# A nanobody against a RelE/ParE family toxin

## The starting complex

The starting design was a nanobody of 120 residues directed at a RelE/ParE family toxin from a type II toxin-antitoxin system of an unclassified Rhizobium. All structures and effects on binding described here came from computational prediction, not from experiment.

Target: MGYTLRPQAERDIIEAVKYIADHNPVAARRLRIDLLETMRRLGDMPMLGRHRDGTAEDLRSFPEGSYLIFYRVVKDGVAIIRVLHAARDWSNAMREPRY

Starting nanobody: QVQLVETGGGLVQAGGSLRLSCAASGNISDFDALGWFRQAPGKQRELVAAITVNGATDYADSVKGRFTISRDNTKGSVYLQMNSLKPEDTAVYYCAALEIPRPDDIKDYWGRGTQVTVSS

This is the structural model for those sequences.
């Protein structure tokens, strides 16, 4: 059992780590380690995350710190779809765009 | 239908403390984040504090060290402890909830707000 990262999930992790790294490289390394360890655990226990209704089959989410890992259950583990920061999504929703 | 009801607002002197409570209908563990926003007259609504489903917190710089967000999953409540209050903290405070059912689908819910007034 294991996990795979879809390309957007890889980009999400890189962006999350980069967001922290300029000011706290130790915390950035810790975040990367924690995310990968949690993904390994999801590969071993795919039903651990919360099932999301009304979507394509077997979409699940699992929290890690301020991040939410979205994944699908596949034959031999999980496929990681996205890694989103819950608080930043709220801040973006409250901003008015400027052109 | 999600309902959020704030209590605990009022008038307080500068340097004082106030504790806001938010009661949510339903199970607050179903939300991905809960939080408090505030809006002063003539200003845009701003995030004050947020807490995720797993307990991680985030604060506005202007309140960091003075305000503490917490949640009680059993009671279905979210709290904001506000210490060392300043006149610039005067605003309507809103309880809010965030649900992300899919990566491209964000739903937010809002209470009616409670007035906090800090006198000098």
């Amino acid at each position: 059992m294991g996990y795979t990262l879809r390309p957007q999930a890889e980009r999400d992790i890189i962006e999350a780590v980069k967001y922290i790294a300029d000011h706290n490289p130790v915390a950035a390394r810790r975040l990367r380690i924690d995310l990968l360890e949690t993904m390994r655990r999801l590969g071993d226990m795919p039903m651990l995350g919360r099932h999301r209704d009304g979507t394509a089959e077997d979409l699940r989410s699992f929290p890690e710190g301020s991040y939410l890992i979205f994944y699908r259950v596949v034959k031999d583990g999980v496929a990681i779809i996205r890694v989103l920061h819950a608080a930043r999504d709220w801040s973006n929703a409250m901003r008015e765009p400027r052109y | 239908q999600v309902q959020l009801v704030e209590t605990g607002g009022g008038l307080v002197q500068a340097g004082g403390s106030l504790r806001l409570s938010c009661a949510a209908s339903g199970n607050i563990s179903d939300f991905d984040a809960l939080g408090w926003f505030r809006q002063a007259p003539g200003k845009q609504r701003e995030l004050v504090a947020a807490i995720t489903v797993n307990g991680a917190t985030d604060y506005a710089d202007s309140v960091k060290g003075r305000f503490t967000i917490s949640r009680d999953n059993t009671k279905g409540s979210v709290y904001l402890q506000m210490n060392s209050l300043k006149p610039e903290d005067t605003a309507v405070y809103y309880c809010a909830a965030l649900e992300i059912p899919r990566p491209d689908d964000i739903k937010d819910y809002w209470g009616r707000g409670t007035q906090v007034t800090v006198s000098s």

Residues were numbered sequentially along each chain, without an antibody numbering scheme. The nanobody's Ala33, Phe37, Ala96 and Leu98 surrounded Trp90 in a target helix, while framework residues Phe37, Arg45 and Trp110 met the target's Met94. In CDR3, Ile100, Arg102 and Pro103 lay across the target's strands, and Ile106 touched its Asp89. CDR2 covered the target's Pro63, Gly65 and Ser66, and CDR1 made polar contacts with its Arg50 and Arg52.

## The arginine loop and Asp89

The D32N mutant was predicted to bind more weakly than the starting design, which remained the running best. In CDR1, Asp32 had formed a salt bridge with the target's Arg52 and rested against Leu68. Asparagine kept the Leu68 contact but lost the bridge. Since the two side chains are nearly the same shape, the negative charge was probably what mattered beside this arginine-bearing loop.

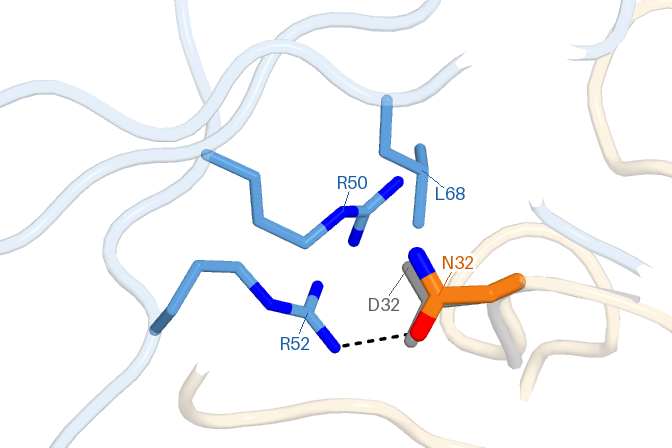
The D32N site with target Arg50, Arg52 and Leu68, showing the old side chain in gray, the new in orange and target residues in blue. Only one of the repeated predictions is pictured each time, with dashes for its possible hydrogen bonds; a bond that most other predictions lack is treated as absent in the text.

The I106Y substitution in CDR3 was expected to enhance affinity greatly, and this mutant became the running best. Tyrosine lay against the target's Asp89, as isoleucine had. The new contacts arose elsewhere: the binder's Leu47 met Ser91, Asp58 met Ala87, and Asp108 met Trp90. The replacement may therefore have helped the whole nanobody settle against the target helix.

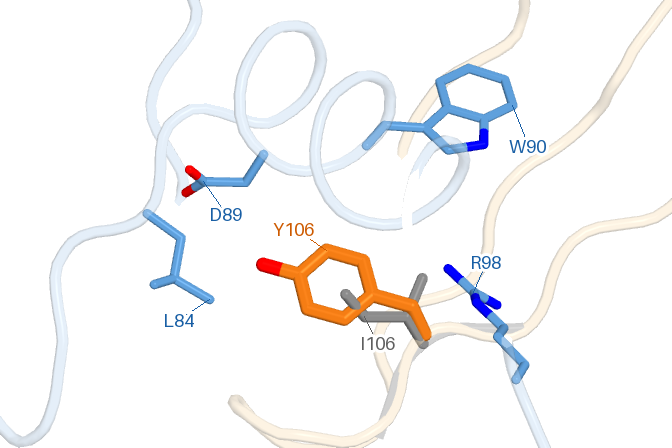
Position 106 in the I106Y mutant, beside target Leu84, Asp89, Trp90 and Arg98.

## The surroundings of Trp90

A97S ranked worse than the running best and was dropped. Both alanine and serine at this CDR3 position only grazed the target's Trp90. The binder's Tyr106 gained contact with Ala93 and Asp108 gained a hydrogen bond to Trp90, but Asp30 lost its backbone hydrogen bond to Arg50. A hydroxyl may have fitted poorly at the base of the loop, although the local contacts gave no clear explanation.

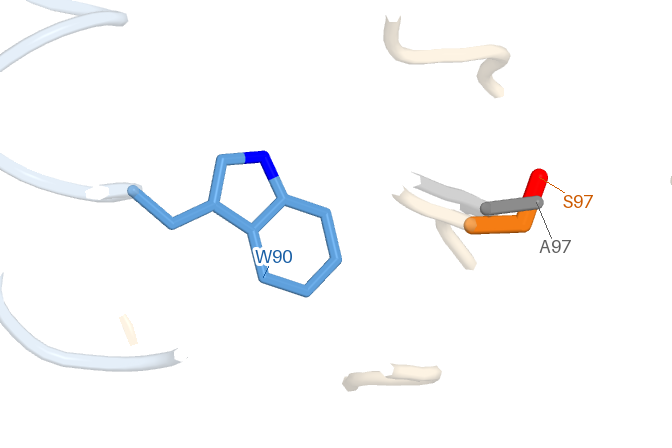
The A97S substitution next to target Trp90.

With A33L, predicted binding was essentially unchanged, and alanine was retained. In CDR1, Ala33 had touched the target's Trp90, and leucine reached Ala86 and Ala87 as well. Hydrogen bonds also appeared from the binder's Tyr106 to Asp89 and from Asp108 to Trp90. There was evidently room for a larger nonpolar group, but the added contacts brought no net benefit.

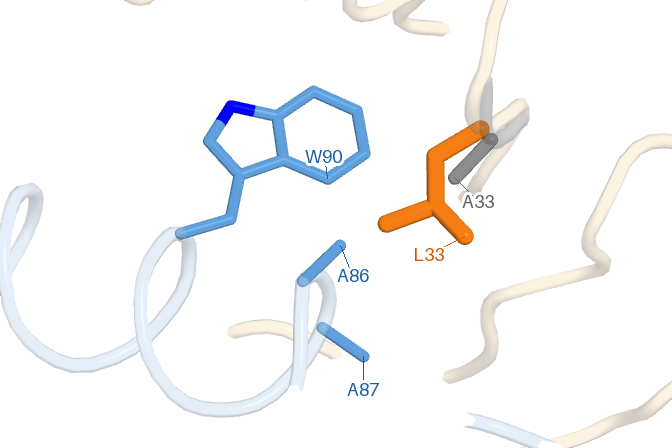
The A33L site, facing target Ala86, Ala87 and Trp90.

Y106L ranked about level with the running best, so tyrosine stayed. Leucine preserved the contact with the target's Asp89. Elsewhere, the binder's Asp58 and Asp108 gained hydrogen bonds to His85 and Trp90, respectively, and Arg102 touched Leu59. An aromatic ring thus seemed unnecessary for the earlier gain. Because leucine matched tyrosine while its isomer isoleucine had fallen well short, shape probably counted, with branching close to the backbone a possible handicap.

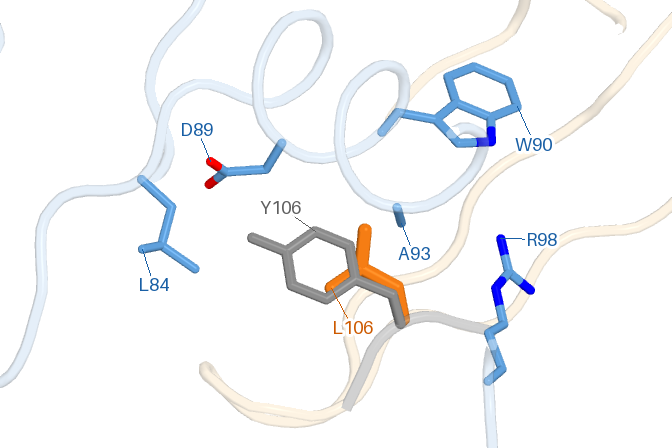
Y106L shown with target Leu84, Asp89, Trp90, Ala93 and Arg98.

A97L was predicted to weaken binding severely and was set aside. Alanine had made only marginal contact with the target's Trp90, and the leucine mutant could not be placed reliably on the target, leaving no contacts to interpret. Taken with the serine result, this suggested a confined position that supported CDR3 and tolerated little beyond a methyl group.

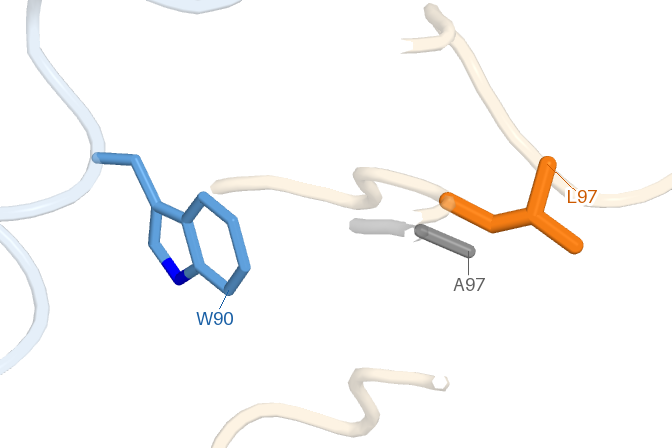
The site of A97L relative to target Trp90.

## The target's strands

The P103E mutant ranked far worse and was not kept. In CDR3, Pro103 had rested on the target's Phe70 and Arg82. Glutamate maintained those contacts, reached Ile81 and formed a salt bridge with Arg72. The binder's Arg102 also gained Leu59, while Leu47 lost Ser91. Proline restricts the backbone, and the loss of that constraint or of the ring's compact fit may have outweighed the new charge pair.

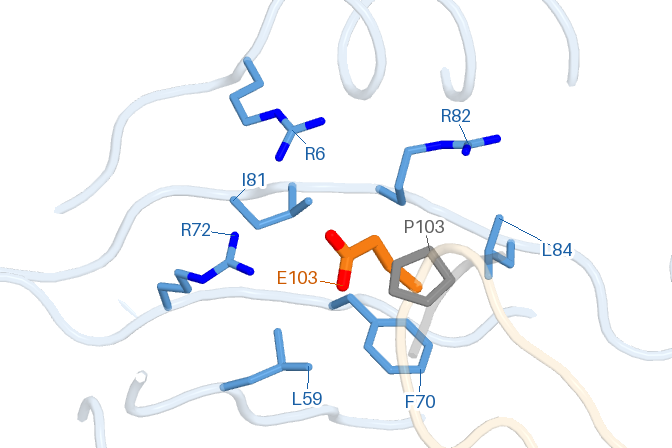
P103E among target Leu59, Phe70, Arg72, Ile81, Arg82 and Leu84.

D58E left the expected affinity about where it was, and the running best kept its aspartate. This CDR2 residue had hydrogen-bonded to the target's Ser66 and touched Ala87. The longer glutamate did both, fitted against Ser66 and His85, and added a hydrogen bond to His85, while the binder's Asp108 lost contact with Trp90. Either acid appeared adequate at this polar patch.

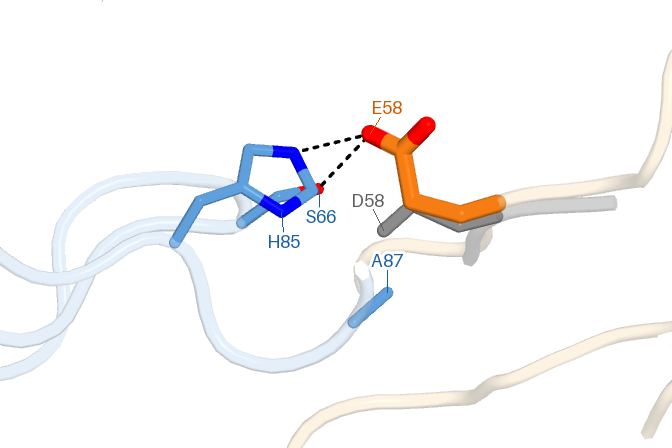
The D58E substitution with target Ser66, His85 and Ala87.

P103M was expected to reduce affinity sharply, and proline again stayed. In place of a complex with proline seated against the target's Phe70 and Arg82, the prediction offered no dependable arrangement. With both a charged and a nonpolar replacement faring badly, the likely requirement was proline's own geometry, which may have held the turn of CDR3 over the strands.

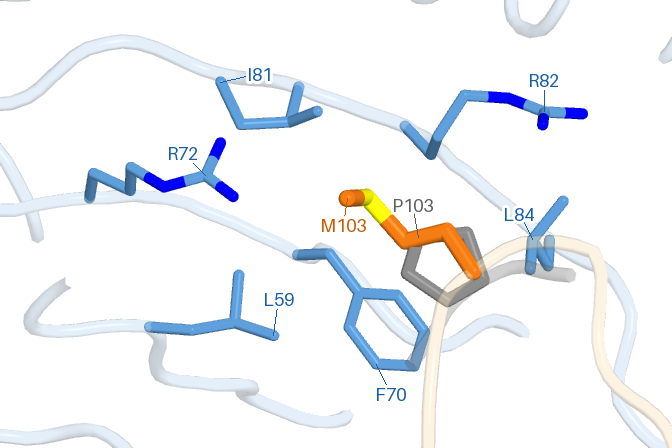
The P103M site near target Phe70, Arg72, Ile81 and Arg82.

## Where the helix and strands meet the CDRs

The Y106F mutant was predicted to bind more tightly and took over as the running best. Tyrosine had contacted the target's Asp89, whereas phenylalanine nestled among Leu84, Asp89, Trp90 and Ala93. The binder's Asp58 and Asp108 also gained hydrogen bonds to His85 and Trp90, though these had appeared with leucine without benefit. Removing the hydroxyl plausibly let the ring sit more fully in a largely nonpolar recess, covering more of it than leucine could.

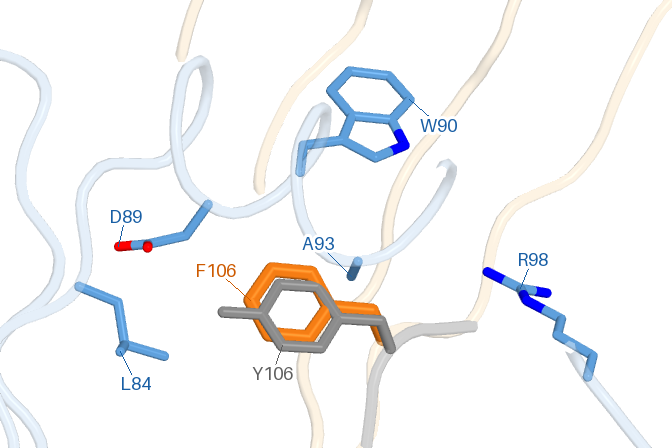
Y106F amid target Leu84, Asp89, Trp90, Ala93 and Arg98.

V53Y was predicted to weaken binding and was not carried forward. Valine in CDR2 had touched the target's Pro63, and tyrosine found no further partner. A new backbone hydrogen bond between the binder's Ser29 and the target's Arg50 did not compensate. The contacts left the decline unexplained, though the larger ring may have been awkward to accommodate.

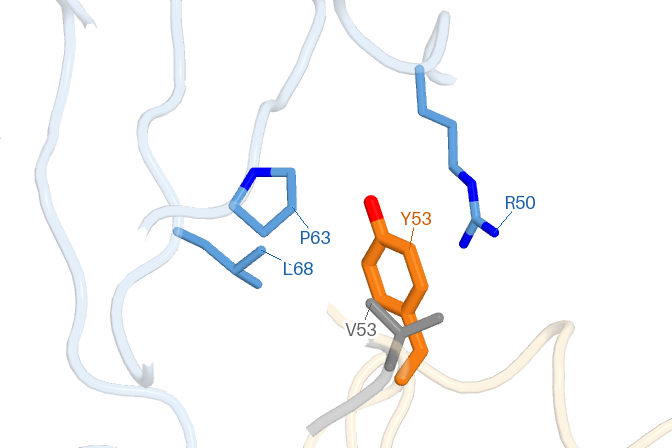
The V53Y site with target Arg50, Pro63 and Leu68.

For I100Y, the expected affinity fell steeply, and the running best stood. In CDR3, Ile100 had covered the target's Leu68 and Phe70. Tyrosine retained these, reached Leu84, and added a hydrogen bond to Asp89 and a backbone hydrogen bond to Arg52. However, the binder's Leu47 and Asp58 both lost Ala87, and Asp58 lost its bond to Ser66. The bulkier residue seemed to make its local gains by prying another part of the interface away.

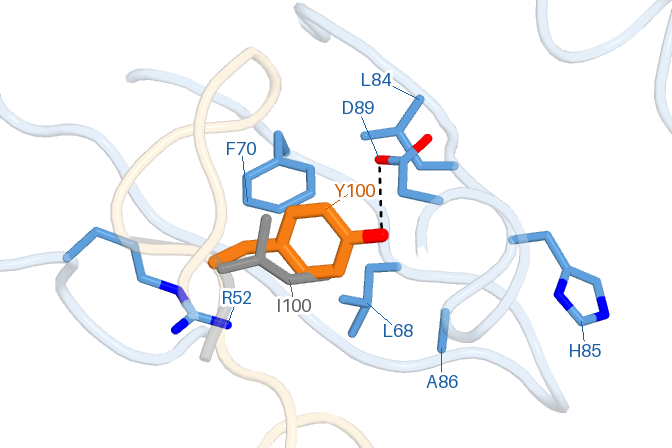
I100Y with target Arg52, Leu68, Phe70, Leu84 and Asp89.

## The face along Trp90 and Met94

L34V made no appreciable difference to predicted binding, and leucine was kept. Either residue at this CDR1 position merely brushed the target's Trp90. This side chain usually points into the core of a nanobody, which may explain why a modest change between aliphatic residues mattered little to the interface.

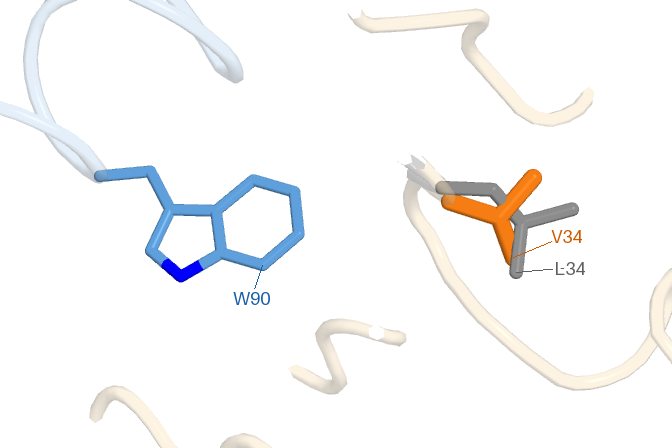
The L34V substitution near target Trp90.

D108T was predicted to strengthen binding, and the mutant became the running best. In CDR3, Asp108 had lain against the target's Trp90, hydrogen-bonded to it, and formed a salt bridge with the target's Arg98. Threonine gave up the bridge, kept both interactions with Trp90 and added contact with Met94.

Elsewhere, the binder's Ala50 reached Trp90 and Ile100 gained a backbone hydrogen bond to Arg52, while Arg45 lost Met94 and Asp58 lost its bond to His85. Threonine's hydroxyl and methyl groups probably suited this greasy surface better than a carboxylate, which is costly to strip of water.

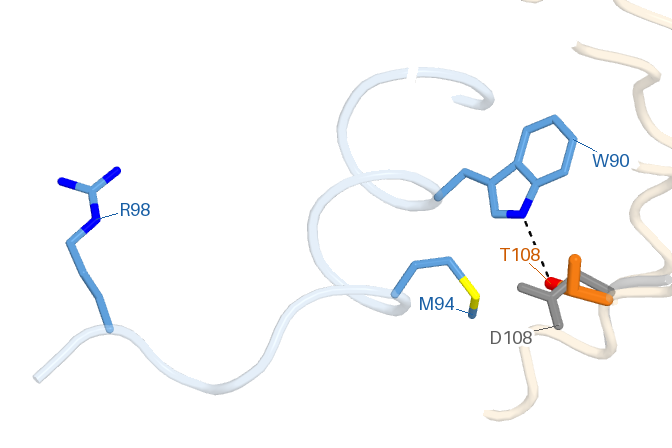
D108T alongside target Trp90, Met94 and Arg98.

The L98I mutant ranked much worse than the running best and was discarded. Both isomers at this CDR3 position touched the target's Trp90, so the contacts did not account for the drop. Isoleucine branches nearer the backbone, which may have spoiled the fit against the indole ring or strained the loop.

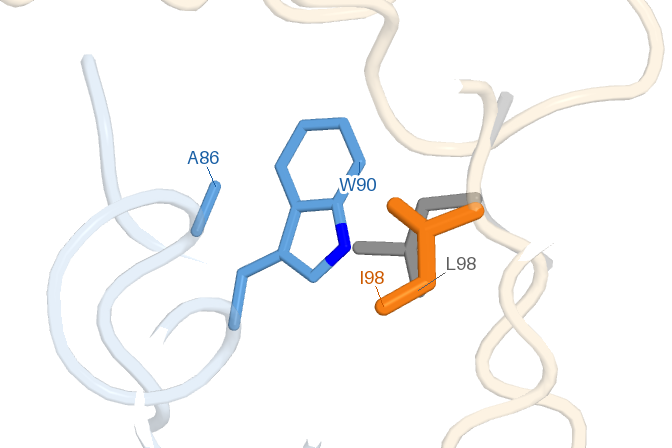
The L98I site beside target Ala86 and Trp90.

F106S was expected to reduce affinity greatly, so phenylalanine remained. Serine hydrogen-bonded to the target's Asp89 but gave up the ring's packing against Leu84, Asp89, Trp90 and Ala93, and the nanobody shifted. The binder's Leu47 moved from Ala87 to Trp90, Ile100 met Ala86, Phe37 lost Met94, and Thr52 lost Ser66. A small polar group apparently could not replace the nonpolar bulk that steadied the complex.

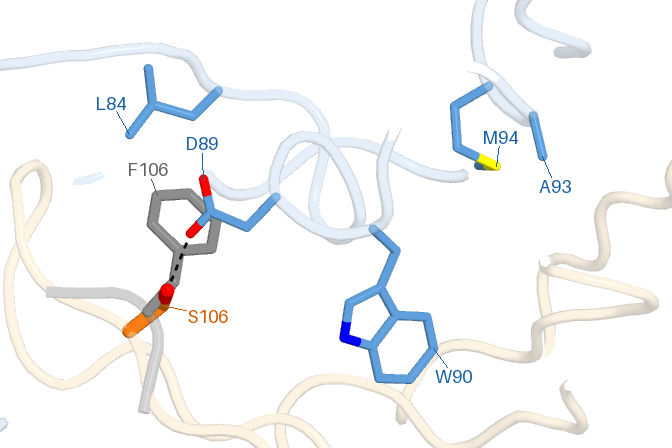
F106S with target Leu84, Asp89, Trp90, Ala93 and Met94.

## The resulting complex

The best design overall carried I106F/D108T, with phenylalanine reached by way of tyrosine. It ranked far better than the starting nanobody, and its interface was predicted with confidence.

Final nanobody: QVQLVETGGGLVQAGGSLRLSCAASGNISDFDALGWFRQAPGKQRELVAAITVNGATDYADSVKGRFTISRDNTKGSVYLQMNSLKPEDTAVYYCAALEIPRPDDFKTYWGRGTQVTVSS

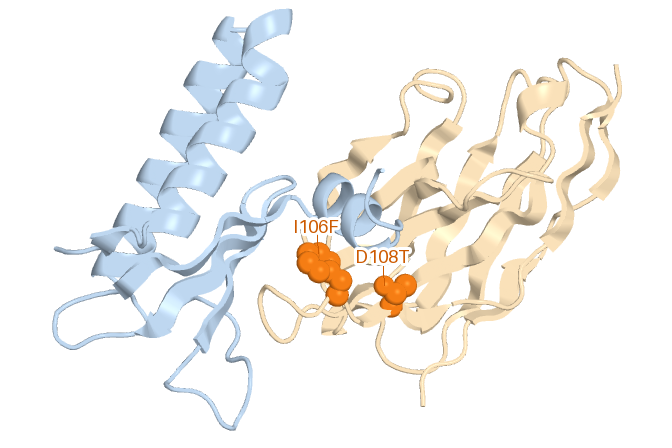
The whole final complex, with the target in pale blue, the binder in pale orange and the side chains changed by I106F/D108T as orange spheres.

## What the target wanted from a binder

The predictions favored close, mostly nonpolar packing around the target's Trp90 and Met94. Binder position 106 did best with phenylalanine, followed by tyrosine or leucine, while isoleucine and serine fared poorly. Position 108 preferred threonine, which combined a hydrogen bond with nonpolar contact, and position 98 favored leucine over its isomer. The binder's Ala33, Phe37, Leu47, Ala50, Ala96 and Trp110 completed this face.

Over the target's strands, the predictions favored a compact aliphatic residue at binder position 100 and proline at 103. They also favored a negative charge at 32, facing the target's Arg50 and Arg52, and alanine at 97. Positions 33, 34 and 58 tolerated the substitutions tried without gain.

The changes to avoid were tyrosine at 53 or 100, enlargement of 97, new branching next to the backbone at 98, and loss of the proline, the charge at 32 or the bulk at 106. Extra hydrogen bonds and salt bridges were unreliable guides to predicted affinity, which appeared to depend more on how well the whole nanobody stayed seated.